Side-chain replacements in a nanobody against a LytTr DNA-binding region

The target was the LytTr DNA-binding region from Gemmatirosa kalamazoonensis.

Target sequence: MYDPGTHFVMLHVEEIDWIEAAASYVRVHARDRVFVLRGTMSALEQRLDLRQFARIHRSTIVNVDRVREIRPERHGDYDIVLADGRTLRLGRAYRETLLGR

Starting nanobody, numbered sequentially along the chain: QVQLVESGGGSVQAGGSLRLSCAASGVENPGRLGGWFRQAPGKQREFVAAIRWYGESTYYADSVKGRFTITRDNAKNTMYLQMDSLKPEDTAVYYCNALVRESPGKFRLYWGQGTQVTVSS

Predicted structure:
């Protein structure tokens, strides 16, 4: 479960596409909205349902249910393509989370 | 041990149809996201279609929209790619994949070995 900590807005978890780090804040991308919360990726990761979310980069968490394609790239790298076409990088240190390697 | 096995490939004349199957074993469900990719000689592997386990959303590359249909049969842990109105440019090795959740926060992508589709004029 969820709550981005914005004033009067409840954000449903299924609306979240991906989350990125921005210094002492996180930016929660939900469809065409962005919510900015004070906090860390590690703290947010502990609050998220890990059956639905995965850390794919030091600075990125993705909603796996919004992924449409895991695209192989050269040299064993991968990109994560979201339902809306946005492309995110799968960090090498996080490859085992999604690829089991 | 999760394994994906493609079948149903073969040779067909342009305008014909083929149905590919991707049978999954070693898993309780075929995964959260299943997909088909293809690779023609001298080209990079390209996305063809994907289907989600939940919500039943489907996605298609523009080049196959309206001609290909991805489906799944949960009872058989199998997904299918119905390919109609085939063209010579659809000739490729077709691979299926599946993203399977192994534990909270841990997912693994599995690939099949590929099946050849050849479309002649």
């Amino acid at each position: 479960m969820y709550d981005p900590g914005t004033h009067f807005v409840m954000l449903h978890v299924e609306e979240i596409d991906w989350i990125e780090a921005a210094a002492s804040y996180v930016r929660v991308h939900a469809r065409d909205r962005v919510f900015v919360l004070r906090g860390t990726m590690s703290a947010l990761e502990q609050r998220l349902d890990l059956r639905q979310f995965a850390r794919i980069h030091r600075s990125t968490i993705v909603n796996v249910d919004r992924v449409r394609e895991i695209r192989p790239e050269r040299h064993g790298d991968y990109d994560i393509v979201l339902a809306d076409g946005r492309t995110l990088r799968l960090g090498r240190a996080y490859r085992e989370t999604l690829l089991g390697r | 041990q999760v394994q994906l096995v493609e079948s149903g490939g073969g040779s067909v004349q342009a305008g014909g149809s083929l149905r590919l199957s991707c049978a999954a074993s070693g898993v309780e469900n075929p995964g959260r996201l299943g997909g088909w990719f293809r690779q023609a000689p001298g080209k990079q592997r390209e996305f063809v279609a994907a289907i989600r386990w939940y919500g039943e959303s489907t996605y298609y590359a523009d080049s196959v929209k309206g001609r290909f249909t991805i489906t799944r049969d949960n009872a058989k842990n199998t997904m299918y790619l119905q390919m109609d109105s085939l063209k010579p440019e659809d000739t490729a090795v077709y691979y299926c994949n599946a993203l399977v959740r192994e534990s909270p926060g841990k997912f693994r992508l599995y690939w099949g070995q590929g099946t050849q589709v050849t479309v002649s004029s």

All structures and outcomes described here were computed, and none was measured by experiment.

Design 1. The replacements R52->N and F107->V were expected to reduce affinity relative to the starting nanobody, the initial reference. In CDR2, R52 had formed a salt bridge with target D65 and hydrogen bonds to the nearby backbone. In CDR3, F107 had rested against target A54, V64 and L98. The variant could not be placed reliably, perhaps because both new side chains were too short to reach these partners.

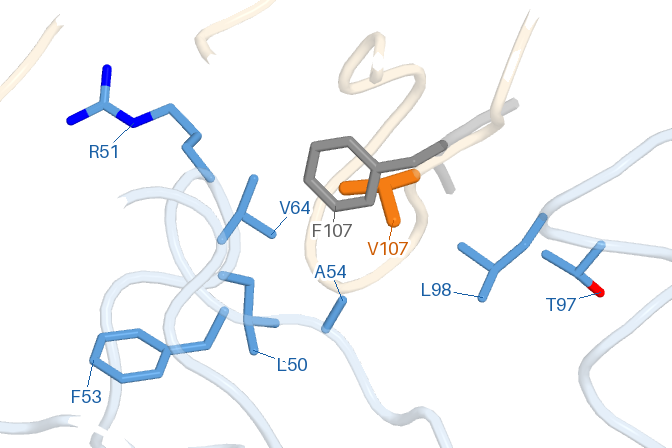
F107->V near target A54, V64 and L98, with the old side chain in gray, the new one in orange and target residues in blue. In every panel, a dashed line is a polar contact in that particular model; the text counts only contacts that most of the models share.

Design 2. Y54->R with R101->Y was expected to enhance affinity greatly. CDR2 position 54, previously without a steady partner, gained a salt bridge to target D65. In CDR3, tyrosine kept the contact with target R51 while removing a positive charge beside it, which plausibly relieved repulsion. The two contributions could not be separated, and this design became the reference.

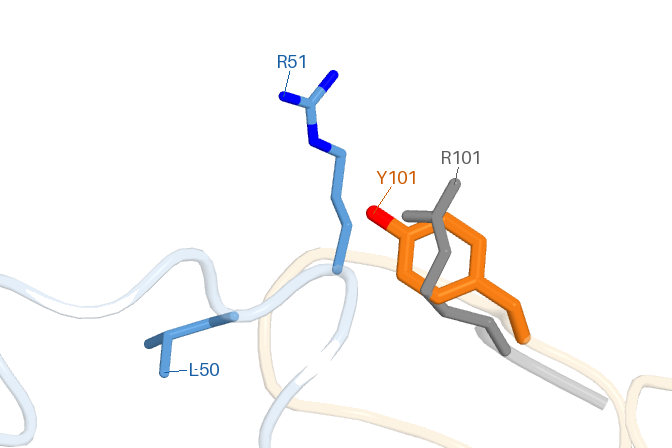
R101->Y beside target L50 and R51.

Design 3. A large reduction in affinity was expected from R52->E and R108->V. In the new reference, nanobody R52 lay near the like charge of target R66, while R108 in CDR3 lay along target L99 and G100. The variant had no dependable binding geometry. Glutamate may have exchanged one repulsion for another, with target D65, and valine may have been too short at 108.

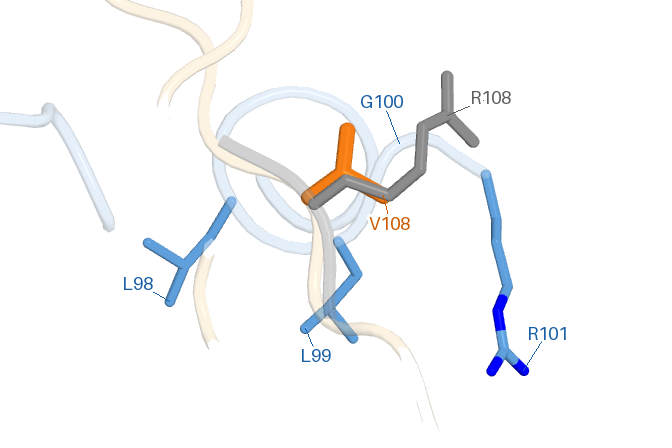
R108->V near target L98, L99, G100 and R101.

Design 4. Together, L33->R and L109->E were expected to reduce affinity sharply. L33 in CDR1 had leaned on the target strand at V67, R68 and E69. L109 in CDR3 had contacted target I70 and L99, with a backbone hydrogen bond to the latter. No reliable complex emerged, consistent with the cost of burying charges where leucines had fitted.

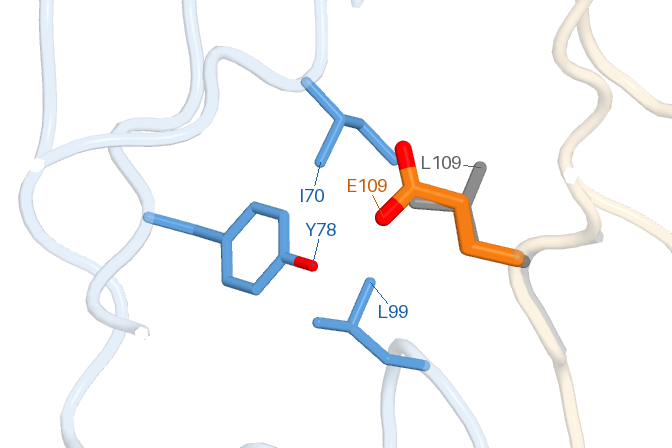
L109->E near target I70, Y78 and L99, with the variant laid onto the earlier design's pose.

Design 5. The CDR3 pair P104->V and L109->V was expected to reduce affinity greatly. The valines retained the old partners, target L50 for position 104 and target I70 and L99 for position 109. However, the backbone hydrogen bond at 109 disappeared, as did the contacts of framework F37 and W111 with target P72. Hydrophobicity alone was evidently insufficient, and the loop may have needed leucine's reach or proline's rigidity.

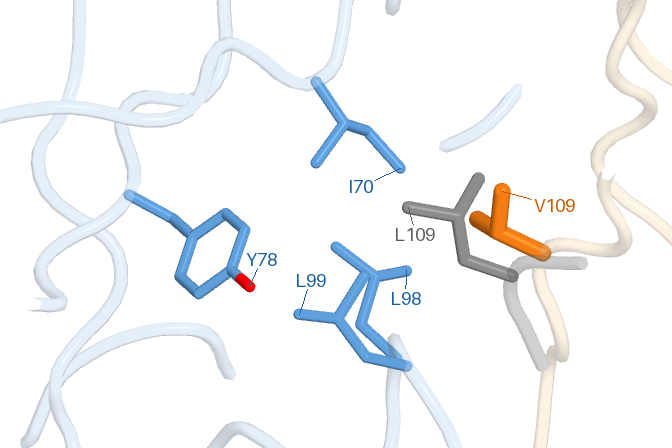
L109->V near target I70, Y78, L98 and L99.

Design 6. Affinity was expected to fall steeply with Y59->F and L109->A. Y59 in CDR2 had lain against target R68 and A83, and phenylalanine removed only its hydroxyl. Alanine removed most of the side chain that met target I70 and L99. The binding mode became uncertain, with the truncation at 109 the more obvious, though unproven, cause.

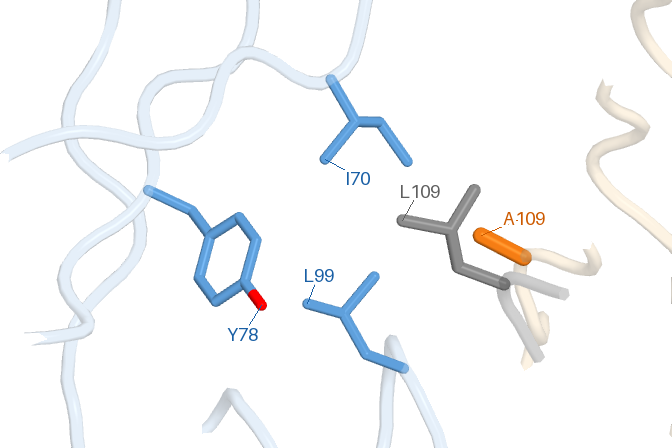
L109->A near target I70, Y78 and L99.

Design 7. L33->D and K106->N were expected to reduce affinity substantially. K106 in CDR3 had only grazed target T97, whereas L33 had covered part of the target's V67 to E69 strand. The model found no convincing placement. Aspartate at 33 would have shed nonpolar surface and brought a negative charge near target E69, a likely penalty.

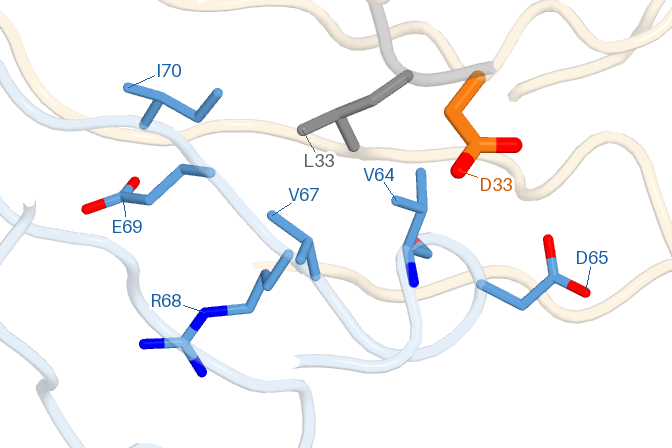
L33->D near target V67, R68, E69 and I70.

Design 8. With Y59->W and L99->E, a large loss of affinity was expected. Nanobody L99, in CDR3, had made a hydrophobic contact with target I70, for which glutamate was a poor chemical match. Tryptophan may also have crowded target R68 and A83. The complex was too uncertain to confirm either explanation.

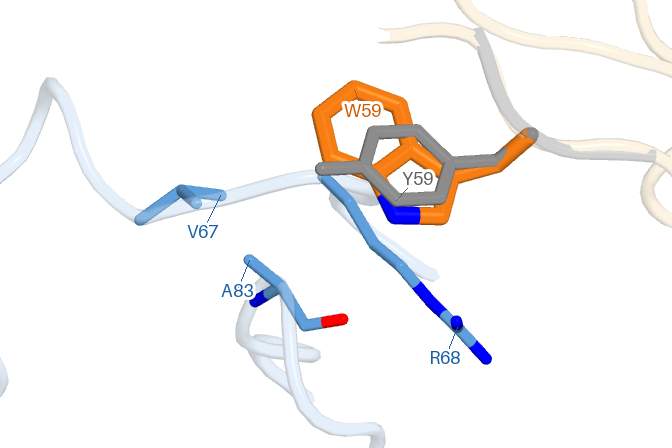
Y59->W near target V67, R68 and A83, with the variant laid onto the earlier design's pose.

Design 9. Combining R52->N with F107->L was expected to reduce affinity markedly. N52 no longer presented a like charge to target R66, but only brushed target D65. L107 still met target V64 and L98, yet lost target A54 and the backbone hydrogen bonds to target T97 and G100. Nanobody L109 lost its backbone bond too, suggesting that the phenyl ring had helped seat this whole stretch of CDR3.

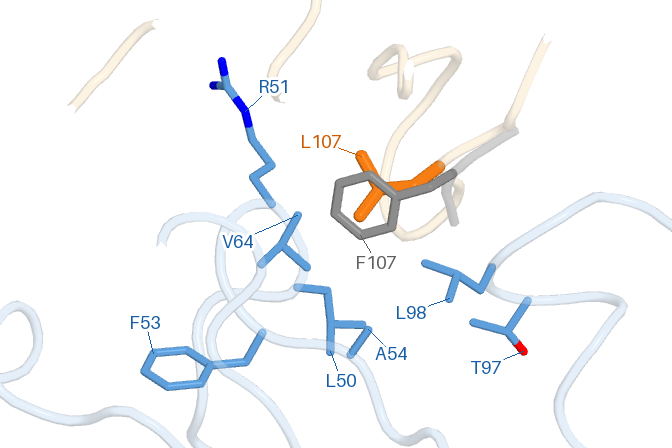
F107->L near target A54, V64, T97 and L98.

Design 10. R54->Q and R108->F were expected to leave affinity about unchanged. Glutamine gave up the salt bridge to target D65. Phenylalanine preserved the contacts with target L99 and G100, and nanobody F107 gained a backbone hydrogen bond to target L98. Either the salt bridge mattered little or the gain offset its loss. Design 2 remained the reference.

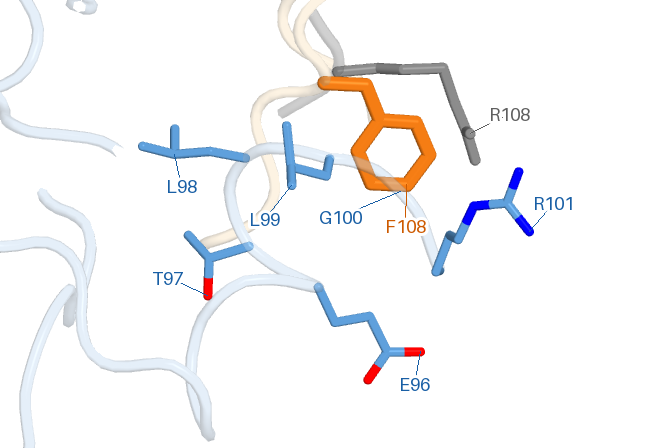
R108->F near target L98, L99, G100 and R101.

Design 11. The CDR2 replacements R52->V and E56->G were expected to enhance affinity. Valine removed the positive charge near target R66 and settled against target D65, as did nanobody R54. Position 56 had no steady partner before or after. Relief of repulsion and a closer fit may have outweighed the loss of the framework contacts with target P72, although glycine could also have helped the loop adjust. Both replacements entered the reference.

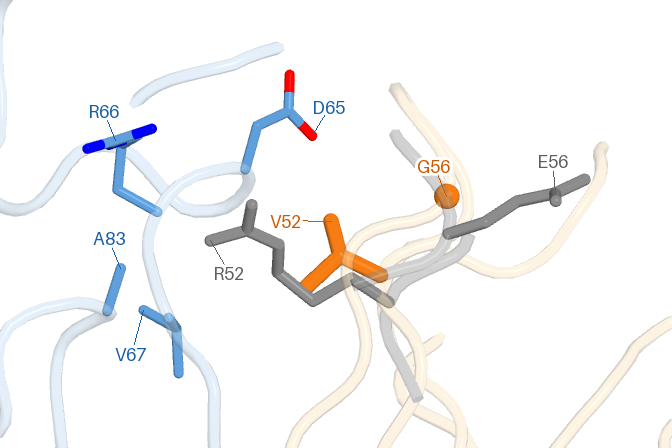
R52->V and E56->G near target D65, R66, V67 and A83.

Design 12. A severe reduction in affinity was expected for R54->K with F107->G. Lysine kept the positive charge that had paired with target D65, but glycine removed the entire side chain resting on target A54, V64 and L98. No trustworthy complex was obtained. Since design 10 had tolerated a less conservative change at 54, the missing ring was the likelier cause.

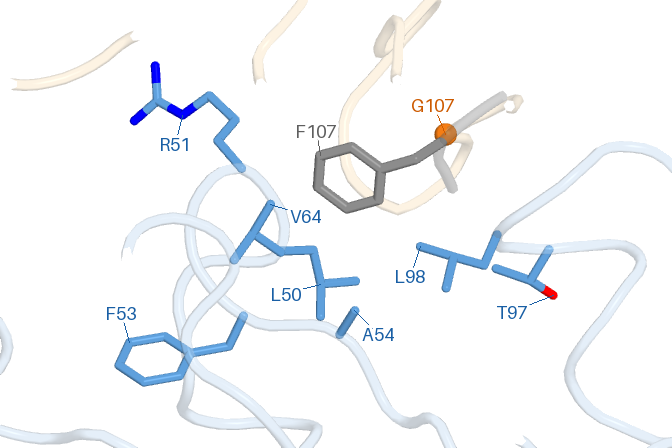
F107->G near target A54, V64, T97 and L98.

Design 13. L33->F and K106->R were expected to reduce affinity. F33 kept leucine's partners and reached target I70 as well, while R106, like the lysine, only skimmed target T97. Meanwhile, the backbone hydrogen bonds from nanobody F107 to target G100 and from nanobody L109 to target L99 were lost. The larger ring may have bought its extra contact by displacing CDR3.

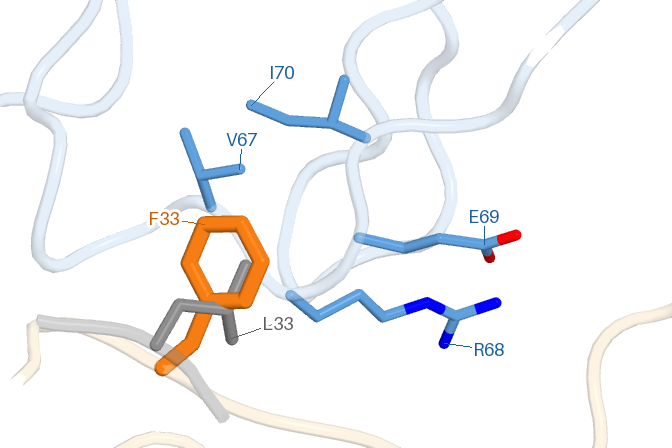
L33->F near target V67, R68, E69 and I70.

Design 14. Lower affinity was expected from the CDR3 replacements G105->E and R108->K. The backbone hydrogen bond between G105 and target L50 gave way to a simple contact, possibly because the bond required a conformation easiest for glycine. K108 kept its charge but made only glancing contact with target L98, L99 and G100, suggesting that arginine's broad, flat end had mattered more than its charge.

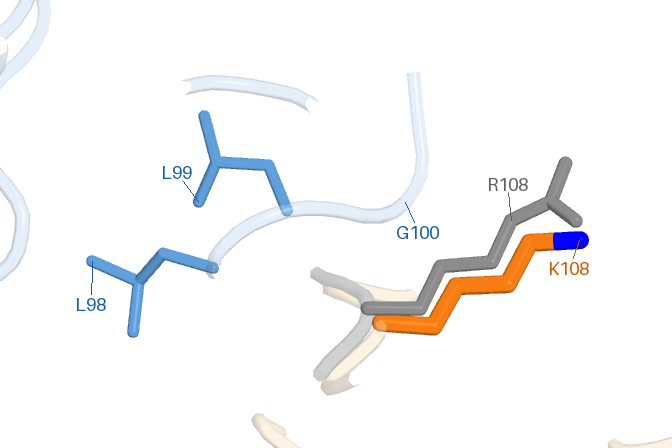
R108->K near target L98, L99 and G100.

Design 15. P30->D with K106->R was expected to enhance affinity. CDR1 position 30 had no steady target contact in either form. R106 formed a salt bridge with target E96, where lysine had merely grazed target T97, although nanobody R32 lost its salt bridge to target D65. The new ion pair offered a plausible explanation, but it had not formed in design 13, so the benefit may have depended on the accompanying residues. This design became the reference.

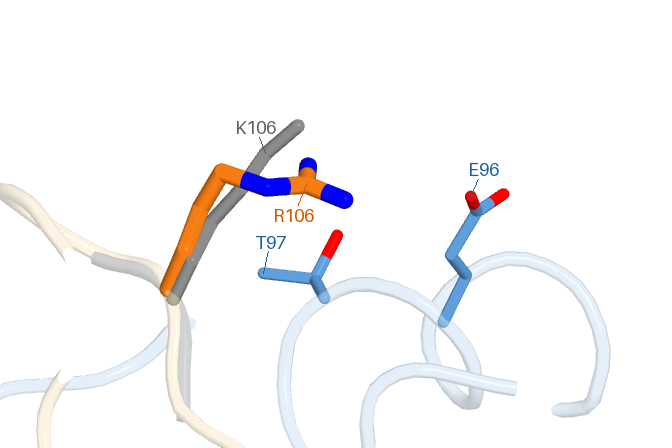
K106->R beside target E96 and T97.

Design 16. W53->S in CDR2 and E102->I in CDR3 were expected to reduce affinity. Neither position engaged the target steadily, before or after. Nanobody R108 lost a hydrogen bond to the backbone of target G100, which hinted at an indirect effect on loop shape, but the contacts did not otherwise explain the result.

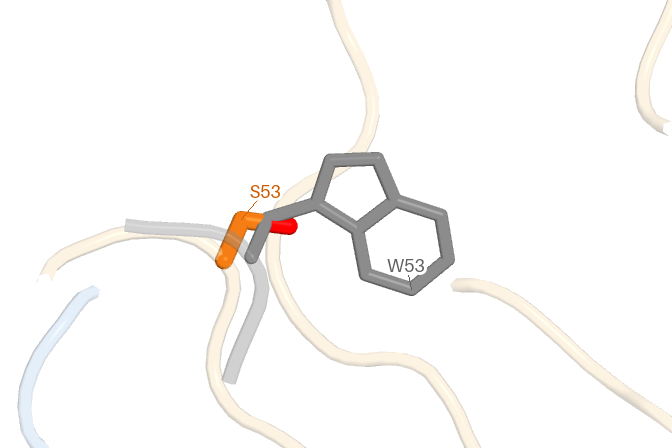
W53->S, with no target residue close enough to be drawn.

Design 17. Affinity was expected to decline with N29->S and P104->D. CDR1 position 29 stayed clear of the target, and D104 lost proline's light contact with target L50. Along CDR3, G105 and F107 lost backbone hydrogen bonds to target L50 and T97, respectively, and R106 lost its salt bridge. Renewed contacts with target E69 and P72 did not compensate. Proline had probably held its neighbors in position.

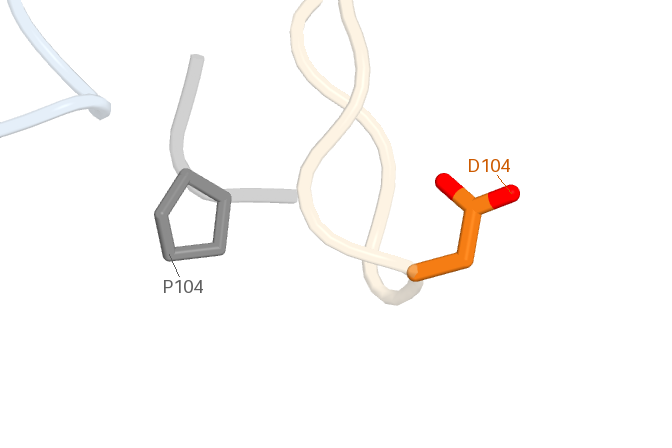
P104->D, with the old binder laid onto the new pose and no target residue close enough to be drawn.

Design 18. E28->I in CDR1 and E102->I in CDR3 were expected to have little net effect on affinity. Neither site had a steady target partner with either side chain. Nanobody R32 regained its salt bridge to target D65, while R108 again lost its hydrogen bond to target G100. The comparison pointed to W53->S as the liability in design 16, unless E28->I had masked a cost here. The reference was unchanged.

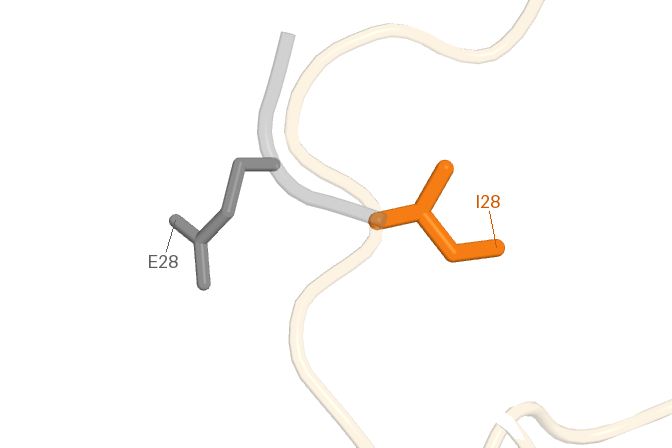
E28->I, with no target residue close enough to be drawn.

Design 15 was the best overall, with a confidently modelled interface and a predicted affinity far above that of the start. It carried P30->D, R52->V, Y54->R, E56->G, R101->Y and K106->R.

Final sequence: QVQLVESGGGSVQAGGSLRLSCAASGVENDGRLGGWFRQAPGKQREFVAAIVWRGGSTYYADSVKGRFTITRDNAKNTMYLQMDSLKPEDTAVYYCNALVYESPGRFRLYWGQGTQVTVSS

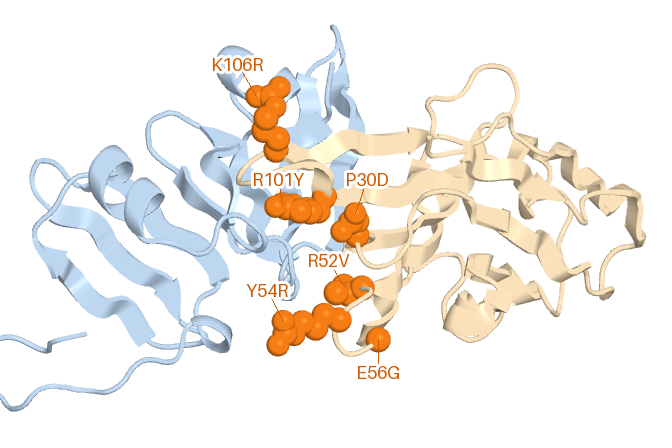
The final complex, with the target in pale blue, the nanobody in pale orange and side chains that differ from the start as orange spheres.

The predictions favored a hydrophobic CDR3 anchor held by backbone hydrogen bonds. Nanobody F107 supplied a ring for target A54, V64 and L98, and nanobody L99 and L109 supplied leucines for target I70. G105, F107 and L109 bonded to the target backbone, apparently supported by P104. Position 108 suited a large, flat side chain, either arginine or phenylalanine. Along the target's V67 to E69 strand, the preferred nanobody residues remained L33 and Y59, with framework F47 against target E69.

Around this core, the predictions favored arginine at nanobody 106 for target E96, and neutral residues facing the target's arginines: tyrosine at 101 near target R51 and valine at 52 near target R66. R54 lay against target D65, though its salt bridge did not persist in the final model. Because replacements came in pairs, these individual preferences remained inferences. The predictions disfavored charges at nanobody 33, 99 or 109, smaller side chains at 107 or 109, extra bulk at 33, and the loss of W53, P104 or G105.